# Reading a minibinder interface on Killer protein

A leucine at the end of a helix in Killer protein, from Enterobacteriaceae, sits ringed by hydrophobic side chains from a 90-residue minibinder. We examine this interface through mutations to the binder, comparing each design with the best so far, called the reference. Nothing here is measured: all structures and binding effects are computed predictions.

Target sequence: MIMNFRHKGLRDLFLLGKTSGVIPTQVKRLRHRLAVIDAACCLADIDMPGYRLHPLSGDRDGIWAISVSGNWRITFEFVNGDAYILDYEDYH

Starting binder: GISFEEELELKVDFIAEYFKIFTEVYEELYGKEPEIDENEKKLPAEAIMLALRRKMFEAYLAEVRRTGDVEGAKEKILKAAREAIRRMLA

Here is the predicted structure of the unmutated complex.
Amino acid sequence: MIMNFRHKGLRDLFLLGKTSGVIPTQVKRLRHRLAVIDAACCLADIDMPGYRLHPLSGDRDGIWAISVSGNWRITFEFVNGDAYILDYEDYH
Amino acid sequence: GISFEEELELKVDFIAEYFKIFTEVYEELYGKEPEIDENEKKLPAEAIMLALRRKMFEAYLAEVRRTGDVEGAKEKILKAAREAIRRMLA
């Protein structure tokens, strides 16, 4: 289950269905990815085609990422079937 | 049974309709769109909102499994969800 968020726009999308805090063309992809993360019992459940699920390293150790579109990604911590500190970022 | 992928598609579709109803009920009660605002606490705690949504989806999924009728289950459960959302928000 998704437990909390760092990104306000992503939180508003997940909790209230509001789209104003995210990129409009990504809304459908974000909703699908959030539903997968929320339903997941283990990391393998998040390893969907096109998500490119991978761990981050260095100062971001313990954080997982999945791709949304282009350089945009969702990042999160995942512990015993629960996802924490969901963030939404454009990385280069 | 219903596969993980099938359940996901049912969930995404159901949640989209759930939010339409949630927004309608909130606007009926308070005259404005829902927002998380630390200064105006018209929304219940996040855990309460999520628990209701998950409960309604679980009921929907159980009805789909029982009847095999996705659209009938959706109509039935979303009708119940409107009443539950109104009580939660009121």

That leucine is target L16, which forms a hydrophobic patch with F14 and L15. At the start, the binder surrounds it with F19, F22, P34, I36, L43 and M49. The binder's first helix also runs across target H32, A35 and V36, while binder K11 and R54 form salt bridges with target D38.

## 1. E9→S, L43→R and L50→V

The design carrying E9→S, L43→R and L50→V is predicted to preserve affinity. Binder E9 only grazes target H32, so serine has little to lose. In a binder loop, R43 gives up the leucine's packing against target L16, and in the third helix the shorter V50 hardly reaches target F14 and L15. These losses appear tolerable together, but bring no gain, and the start remains the reference.

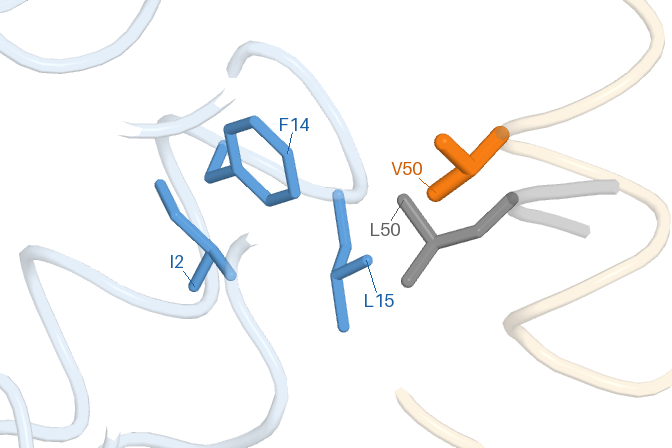
L50→V beside target I2, F14 and L15, with the old side chain gray, the new one orange and target residues blue. Each close-up shows one of several predicted models, with close polar atoms joined by dashes; some don't hold up in repeat predictions, and the text doesn't count them.

## 2. V12→E and R53→F

Introduced into the reference, V12→E and R53→F severely impair predicted binding. In the third helix, binder R53 donates a hydrogen bond to the backbone of target F14, which a phenylalanine side chain cannot do. In the first helix, E12 keeps the valine's contact with target H32 and adds A35, but brings a charge against a partly nonpolar surface. Either change could be costly, and neither is kept.

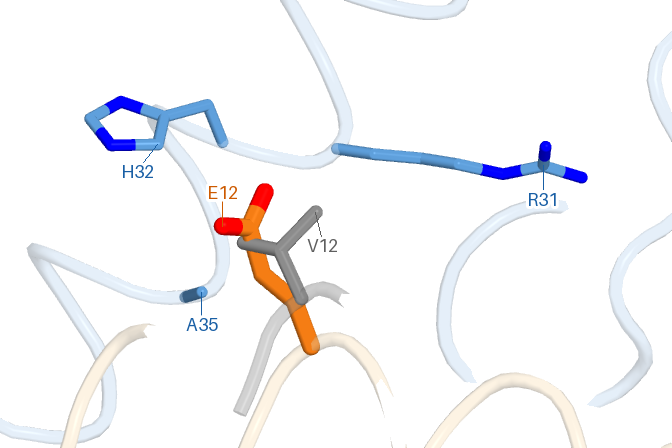
V12→E with target R31, H32 and A35.

## 3. F19→M and E35→W

For F19→M with E35→W, the prediction is a large impairment. In the reference, binder F19 lies against target L15, L16 and G17, while loop residue E35 only brushes target L16 and K18. The mutant cannot be placed reliably on the target, so we have no new contacts to interpret. Losing the ring at 19 and adding bulk at 35 are both possible causes. The reference stands.

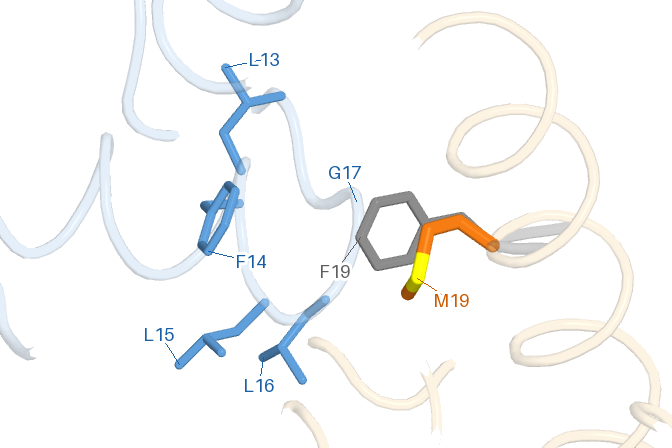
F19→M with the target stretch from L13 to G17.

## 4. E35→D and A90→Q

What E35→D and A90→Q do to modelled binding is strengthen it. Aspartate keeps the loop's negative charge on a shorter side chain and, like glutamate, only skims target L16 and K18. Position 90, at the binder's C terminus, makes no lasting contact in either form. The contacts do not explain the gain. Both mutations enter the reference.

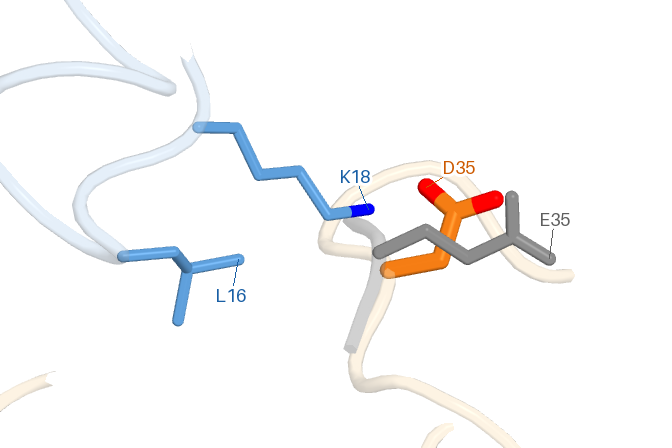
E35→D near target L16 and K18.

## 5. N39→M

Predicted affinity after N39→M is greatly improved. Neither residue at this position in the second helix makes steady contact with the target, yet contacts shift along the first helix. Binder F4 trades target M48 for A39 and D45, and binder K11 gains target A35. Meanwhile, binder V12 and F19 lose their packing against target H32 and L15, respectively.

The effect is presumably indirect. Methionine favors helices more than asparagine does and may alter how the binder sits. This design becomes the reference.

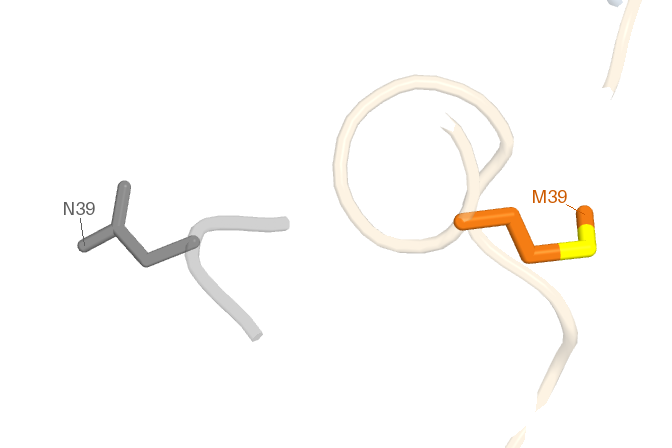
N39→M, with the old binder laid onto the new pose and no target residue near enough to draw.

## 6. L8→M and D35→E

With L8→M and D35→E, computed binding worsens. In the first helix, M8 keeps the leucine's contacts with target A35 and V36 and adds A39, while binder E35 stays at the fringe of the interface. Elsewhere, contacts form around binder F4 and E5, but binder K11, I15 and D37 lose target A39, F14 and K8, respectively. A preference for aspartate at 35 would fit both this result and design 4, although neither isolates it. Both mutations are dropped.

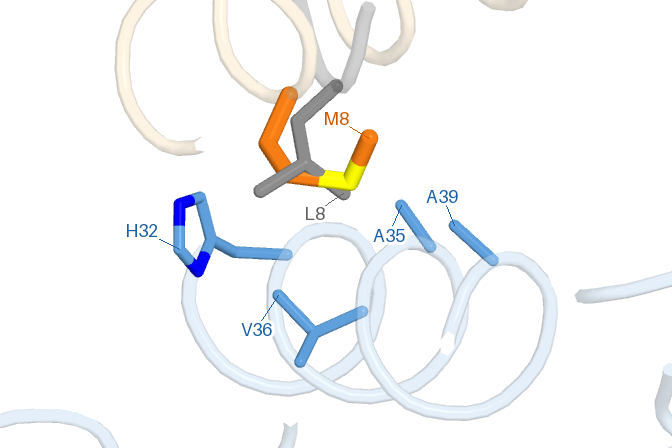
L8→M with target H32, A35, V36 and A39.

## 7. L8→I, F19→Q and R54→A

The combination of L8→I, F19→Q and R54→A is predicted to enhance affinity. Binder I8 reaches target H32 as well as A35 and V36. Where binder F19 rested against target L16 and G17, Q19 also contacts L15 and hydrogen-bonds to the backbone of target L13 and F14. An amide suits the end of a helix, where backbone carbonyls often lack partners. Binder A54 retains the arginine's contact with target M1.

No single mutation can take the credit, and all three are carried forward.

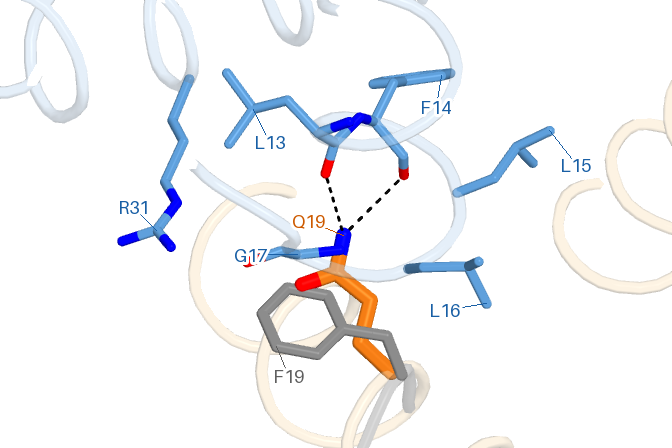
F19→Q with target L13 through G17 and R31.

## 8. Q19→H and E46→W

Swapped into the reference, Q19→H and E46→W impair modelled binding. Binder H19 still bonds to the target backbone, now at F14, L15 and G17. In the third helix, E46 lies against target N4 and R11 and hydrogen-bonds to the backbone of target F5. Tryptophan contacts target M3, N4 and L15 but loses that bond. The missing acceptor is a plausible cause, though histidine may contribute. Neither mutation is kept.

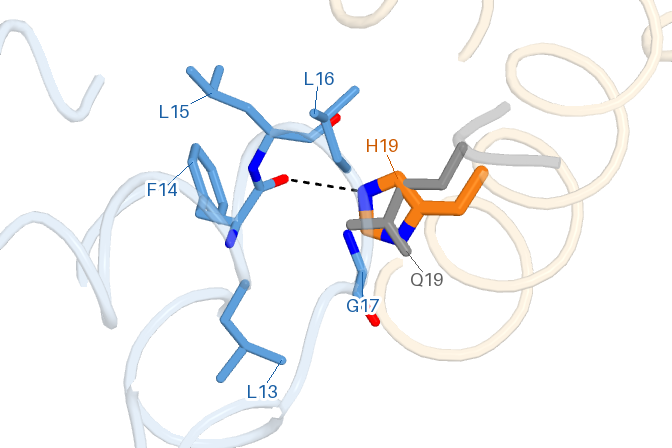
Q19→H with target L13 through G17.

## 9. Q19→Y

Q19→Y alone is predicted to be a wash. Tyrosine gives up the glutamine's bonds to the backbone of target L13 and F14, stays against L16 and G17, and hydrogen-bonds to target R31. One set of interactions may compensate for the other, so the backbone bonds appear replaceable. The reference keeps Q19.

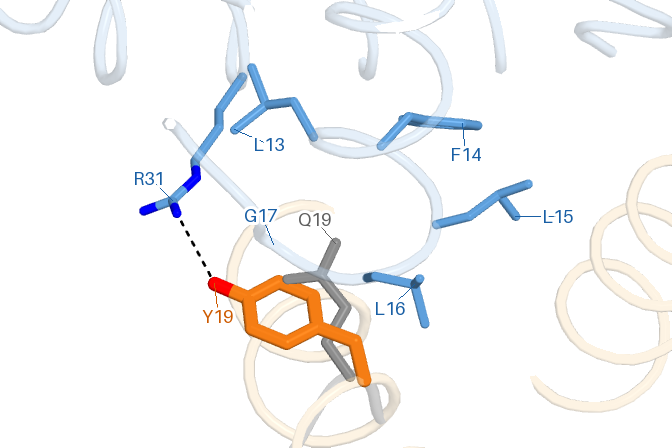
Q19→Y with target L13 through G17 and R31.

## 10. T23→Y and R53→L

T23→Y and R53→L leave expected binding about as it is. In the first helix, Y23 rests against target L16, which threonine scarcely reached. Binder L53 keeps contact with target F14 but loses the backbone bond and L15, while binder L50 gains target I2 and F5.

Added packing may offset the loss. Since the arginine can go here, suspicion in design 2 shifts toward E12 or the phenylalanine itself. The reference is unchanged.

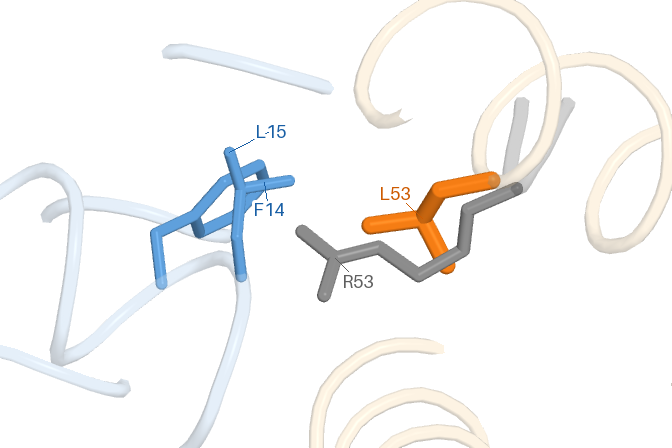
R53→L with target F14 and L15.

## 11. I8→V and Q19→F

Computed affinity after I8→V and Q19→F is essentially unchanged. The smaller V8 holds target H32 and V36 but loses A35. Binder F19 covers target L16 and G17 without the glutamine's hydrogen bonds, and binder E9 gains a bond to target H32. This cautions against crediting design 7 to glutamine alone. The reference retains I8 and Q19.

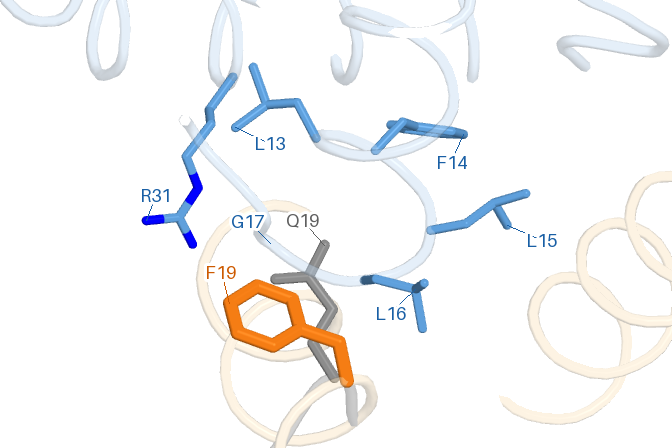
Q19→F with target L13 through G17 and R31.

## 12. I15→S, I36→K and E46→K

With I15→S, I36→K and E46→K, predicted binding worsens sharply. In the reference, binder I15 meets target F14, binder I36 lies against target R11, L15 and L16, and binder E46 bonds to the backbone of target F5. No trustworthy arrangement emerges for the mutant complex. Stripping hydrophobic cover from the patch while adding positive charges near target R11 is a likely explanation, but the effects cannot be separated. All three are discarded.

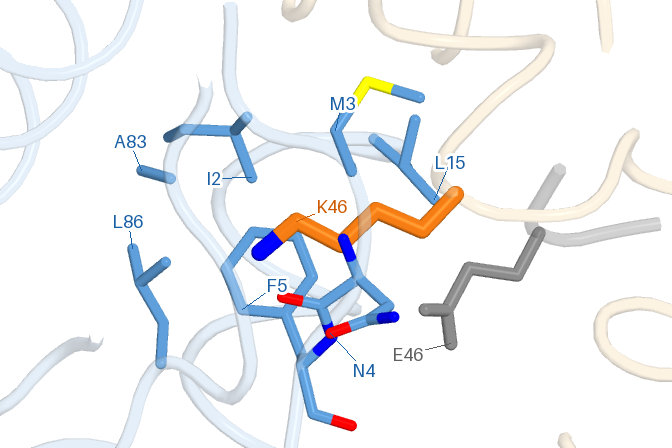
E46→K, with the variant laid onto the earlier pose, beside target I2 through F5, L15, A83 and L86.

## 13. E7→R, K32→G and A51→E

The design with E7→R, K32→G and A51→E is expected to preserve affinity. Binder position 7 grazes target A39 with either charge, loop position 32 makes no lasting contact, and E51 only just reaches target M1. Their peripheral locations probably explain why these charge changes matter so little. None is carried forward.

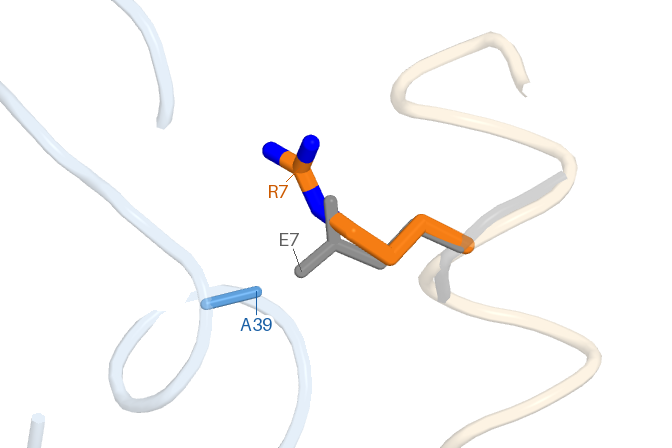
E7→R near target A39.

## 14. L50→W

Placed in the reference, L50→W weakens predicted binding. Binder L50 fits among target M3, F14 and L15, whereas tryptophan leaves them for target M1. Nearby, binder E46 gains target L15 but loses N4 and its bond to the F5 backbone, and binder D37 loses its packing against target K8. Since valine was tolerated in design 1, the likely trouble is excess bulk. The reference keeps leucine.

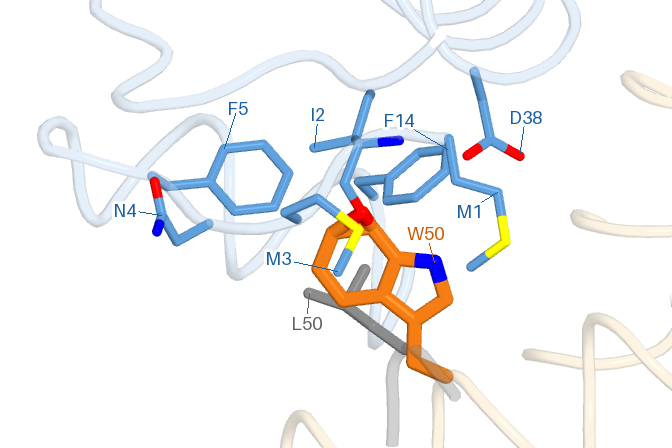
L50→W with target M1 through F5, F14 and D38.

## 15. F4→P and D37→S

For F4→P with D37→S, the prediction is little net change. Near the binder's N terminus, proline gives up the phenylalanine's contacts with target V36, A39, A40 and D45. In the second helix, S37 replaces salt bridges to target K8 and R11 with a hydrogen bond to R11. The contacts alone would suggest a loss and do not explain this tolerance. The reference stands.

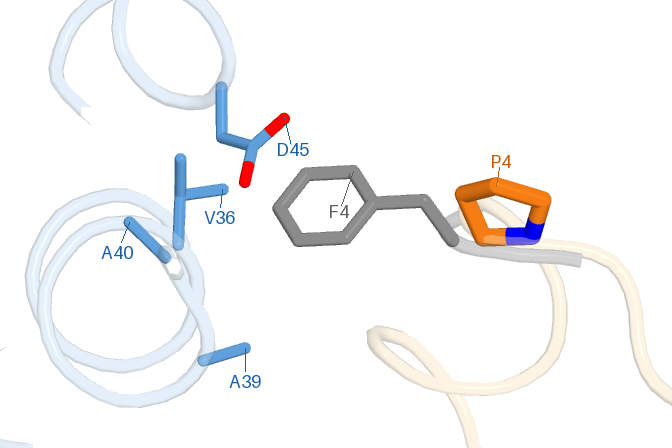
F4→P with target V36, A39, A40 and D45.

## 16. I36→V, A54→R and G72→A

I36→V, A54→R and G72→A leave modelled binding roughly where it was. Binder V36 loses target L15 but holds R11 and L16. Binder R54 adds a salt bridge to target D38 and a hydrogen bond to the backbone of target I2, while position 72, in the fourth helix, stays out of contact. Gains and losses may cancel, or each may be small. None is adopted.

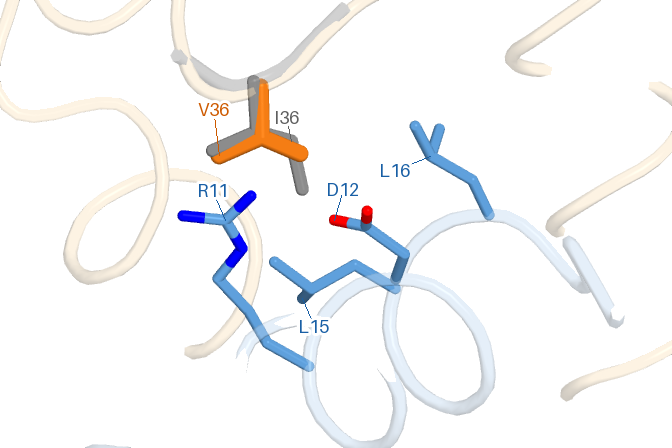
I36→V with target R11, D12, L15 and L16.

## 17. F4→S, I8→R and F22→N

Expected affinity after F4→S, I8→R and F22→N is reduced. Each replaces a hydrophobic residue of the first helix with a polar one. Binder S4 lets go of the target, R8 keeps only target V36, and N22 merely brushes target L15 and L16, where F22 sat against L16. Because design 15 tolerated losing F4, positions 8 and 22 are the likelier causes. The reference is retained.

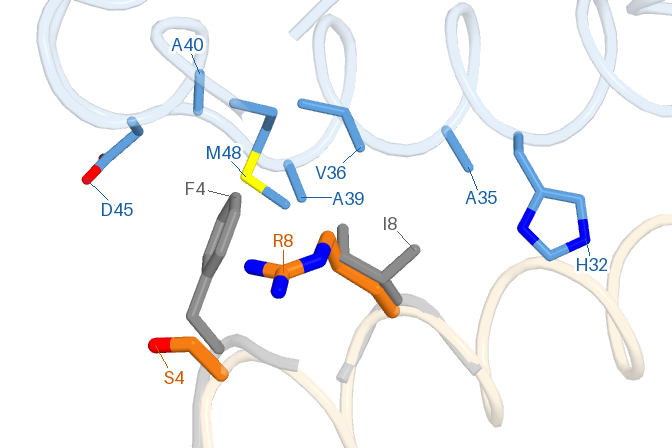
I8→R and F4→S with target H32, A35, V36, A39, A40, D45 and M48.

## 18. Q19→Y, P34→A and M49→W

With Q19→Y, P34→A and M49→W, computed binding becomes far worse. Binder Y19 repeats the contacts that were tolerated in design 9, and A34 keeps the proline's contact with target L16 and backbone bond to target K18. In the third helix, M49 spans target L15 and L16, but W49 meets only L15, which binder R53 no longer contacts. Tryptophan may crowd the patch, or alanine may loosen the loop. These mutations are dropped.

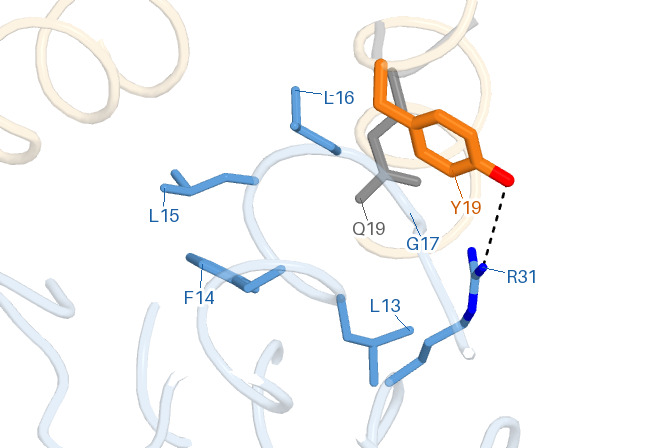
Q19→Y beside target L13 through G17 and R31.

## The best design and what the target favors

The best design is design 7, predicted to bind far better than the start. It carries L8→I, F19→Q, E35→D, N39→M, R54→A and A90→Q, and its interface is modelled with confidence.

Final binder: GISFEEEIELKVDFIAEYQKIFTEVYEELYGKEPDIDEMEKKLPAEAIMLALRAKMFEAYLAEVRRTGDVEGAKEKILKAAREAIRRMLQ

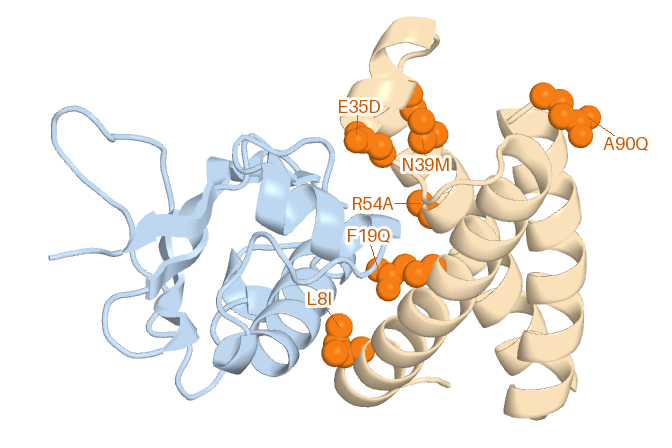
The final complex, with the target pale blue, the binder pale orange and side chains that differ from the start as orange spheres.

The predictions favor hydrophobic cover over target F14, L15 and L16, supplied by binder I15, F22, P34, I36, M49 and L50. Beside this patch, binder position 19 accepts glutamine, tyrosine or phenylalanine. Against target H32, A35 and V36, a branched aliphatic residue suits binder position 8.

Among the polar contacts, the bond from binder E46 to the target F5 backbone looks worth preserving, although no design tests it alone. Binder K11 pairs with target D38 but is never varied, while binder D37 and R53 can be replaced in some combinations. The predictions also favor methionine at binder position 39 and, less certainly, aspartate at 35, despite little or no direct contact.

They disfavor tryptophan at binder position 50. On the evidence of combined mutations, they also argue against tryptophan at 35, 46 or 49, and against charged or small polar side chains at 8, 12, 15, 22 or 36.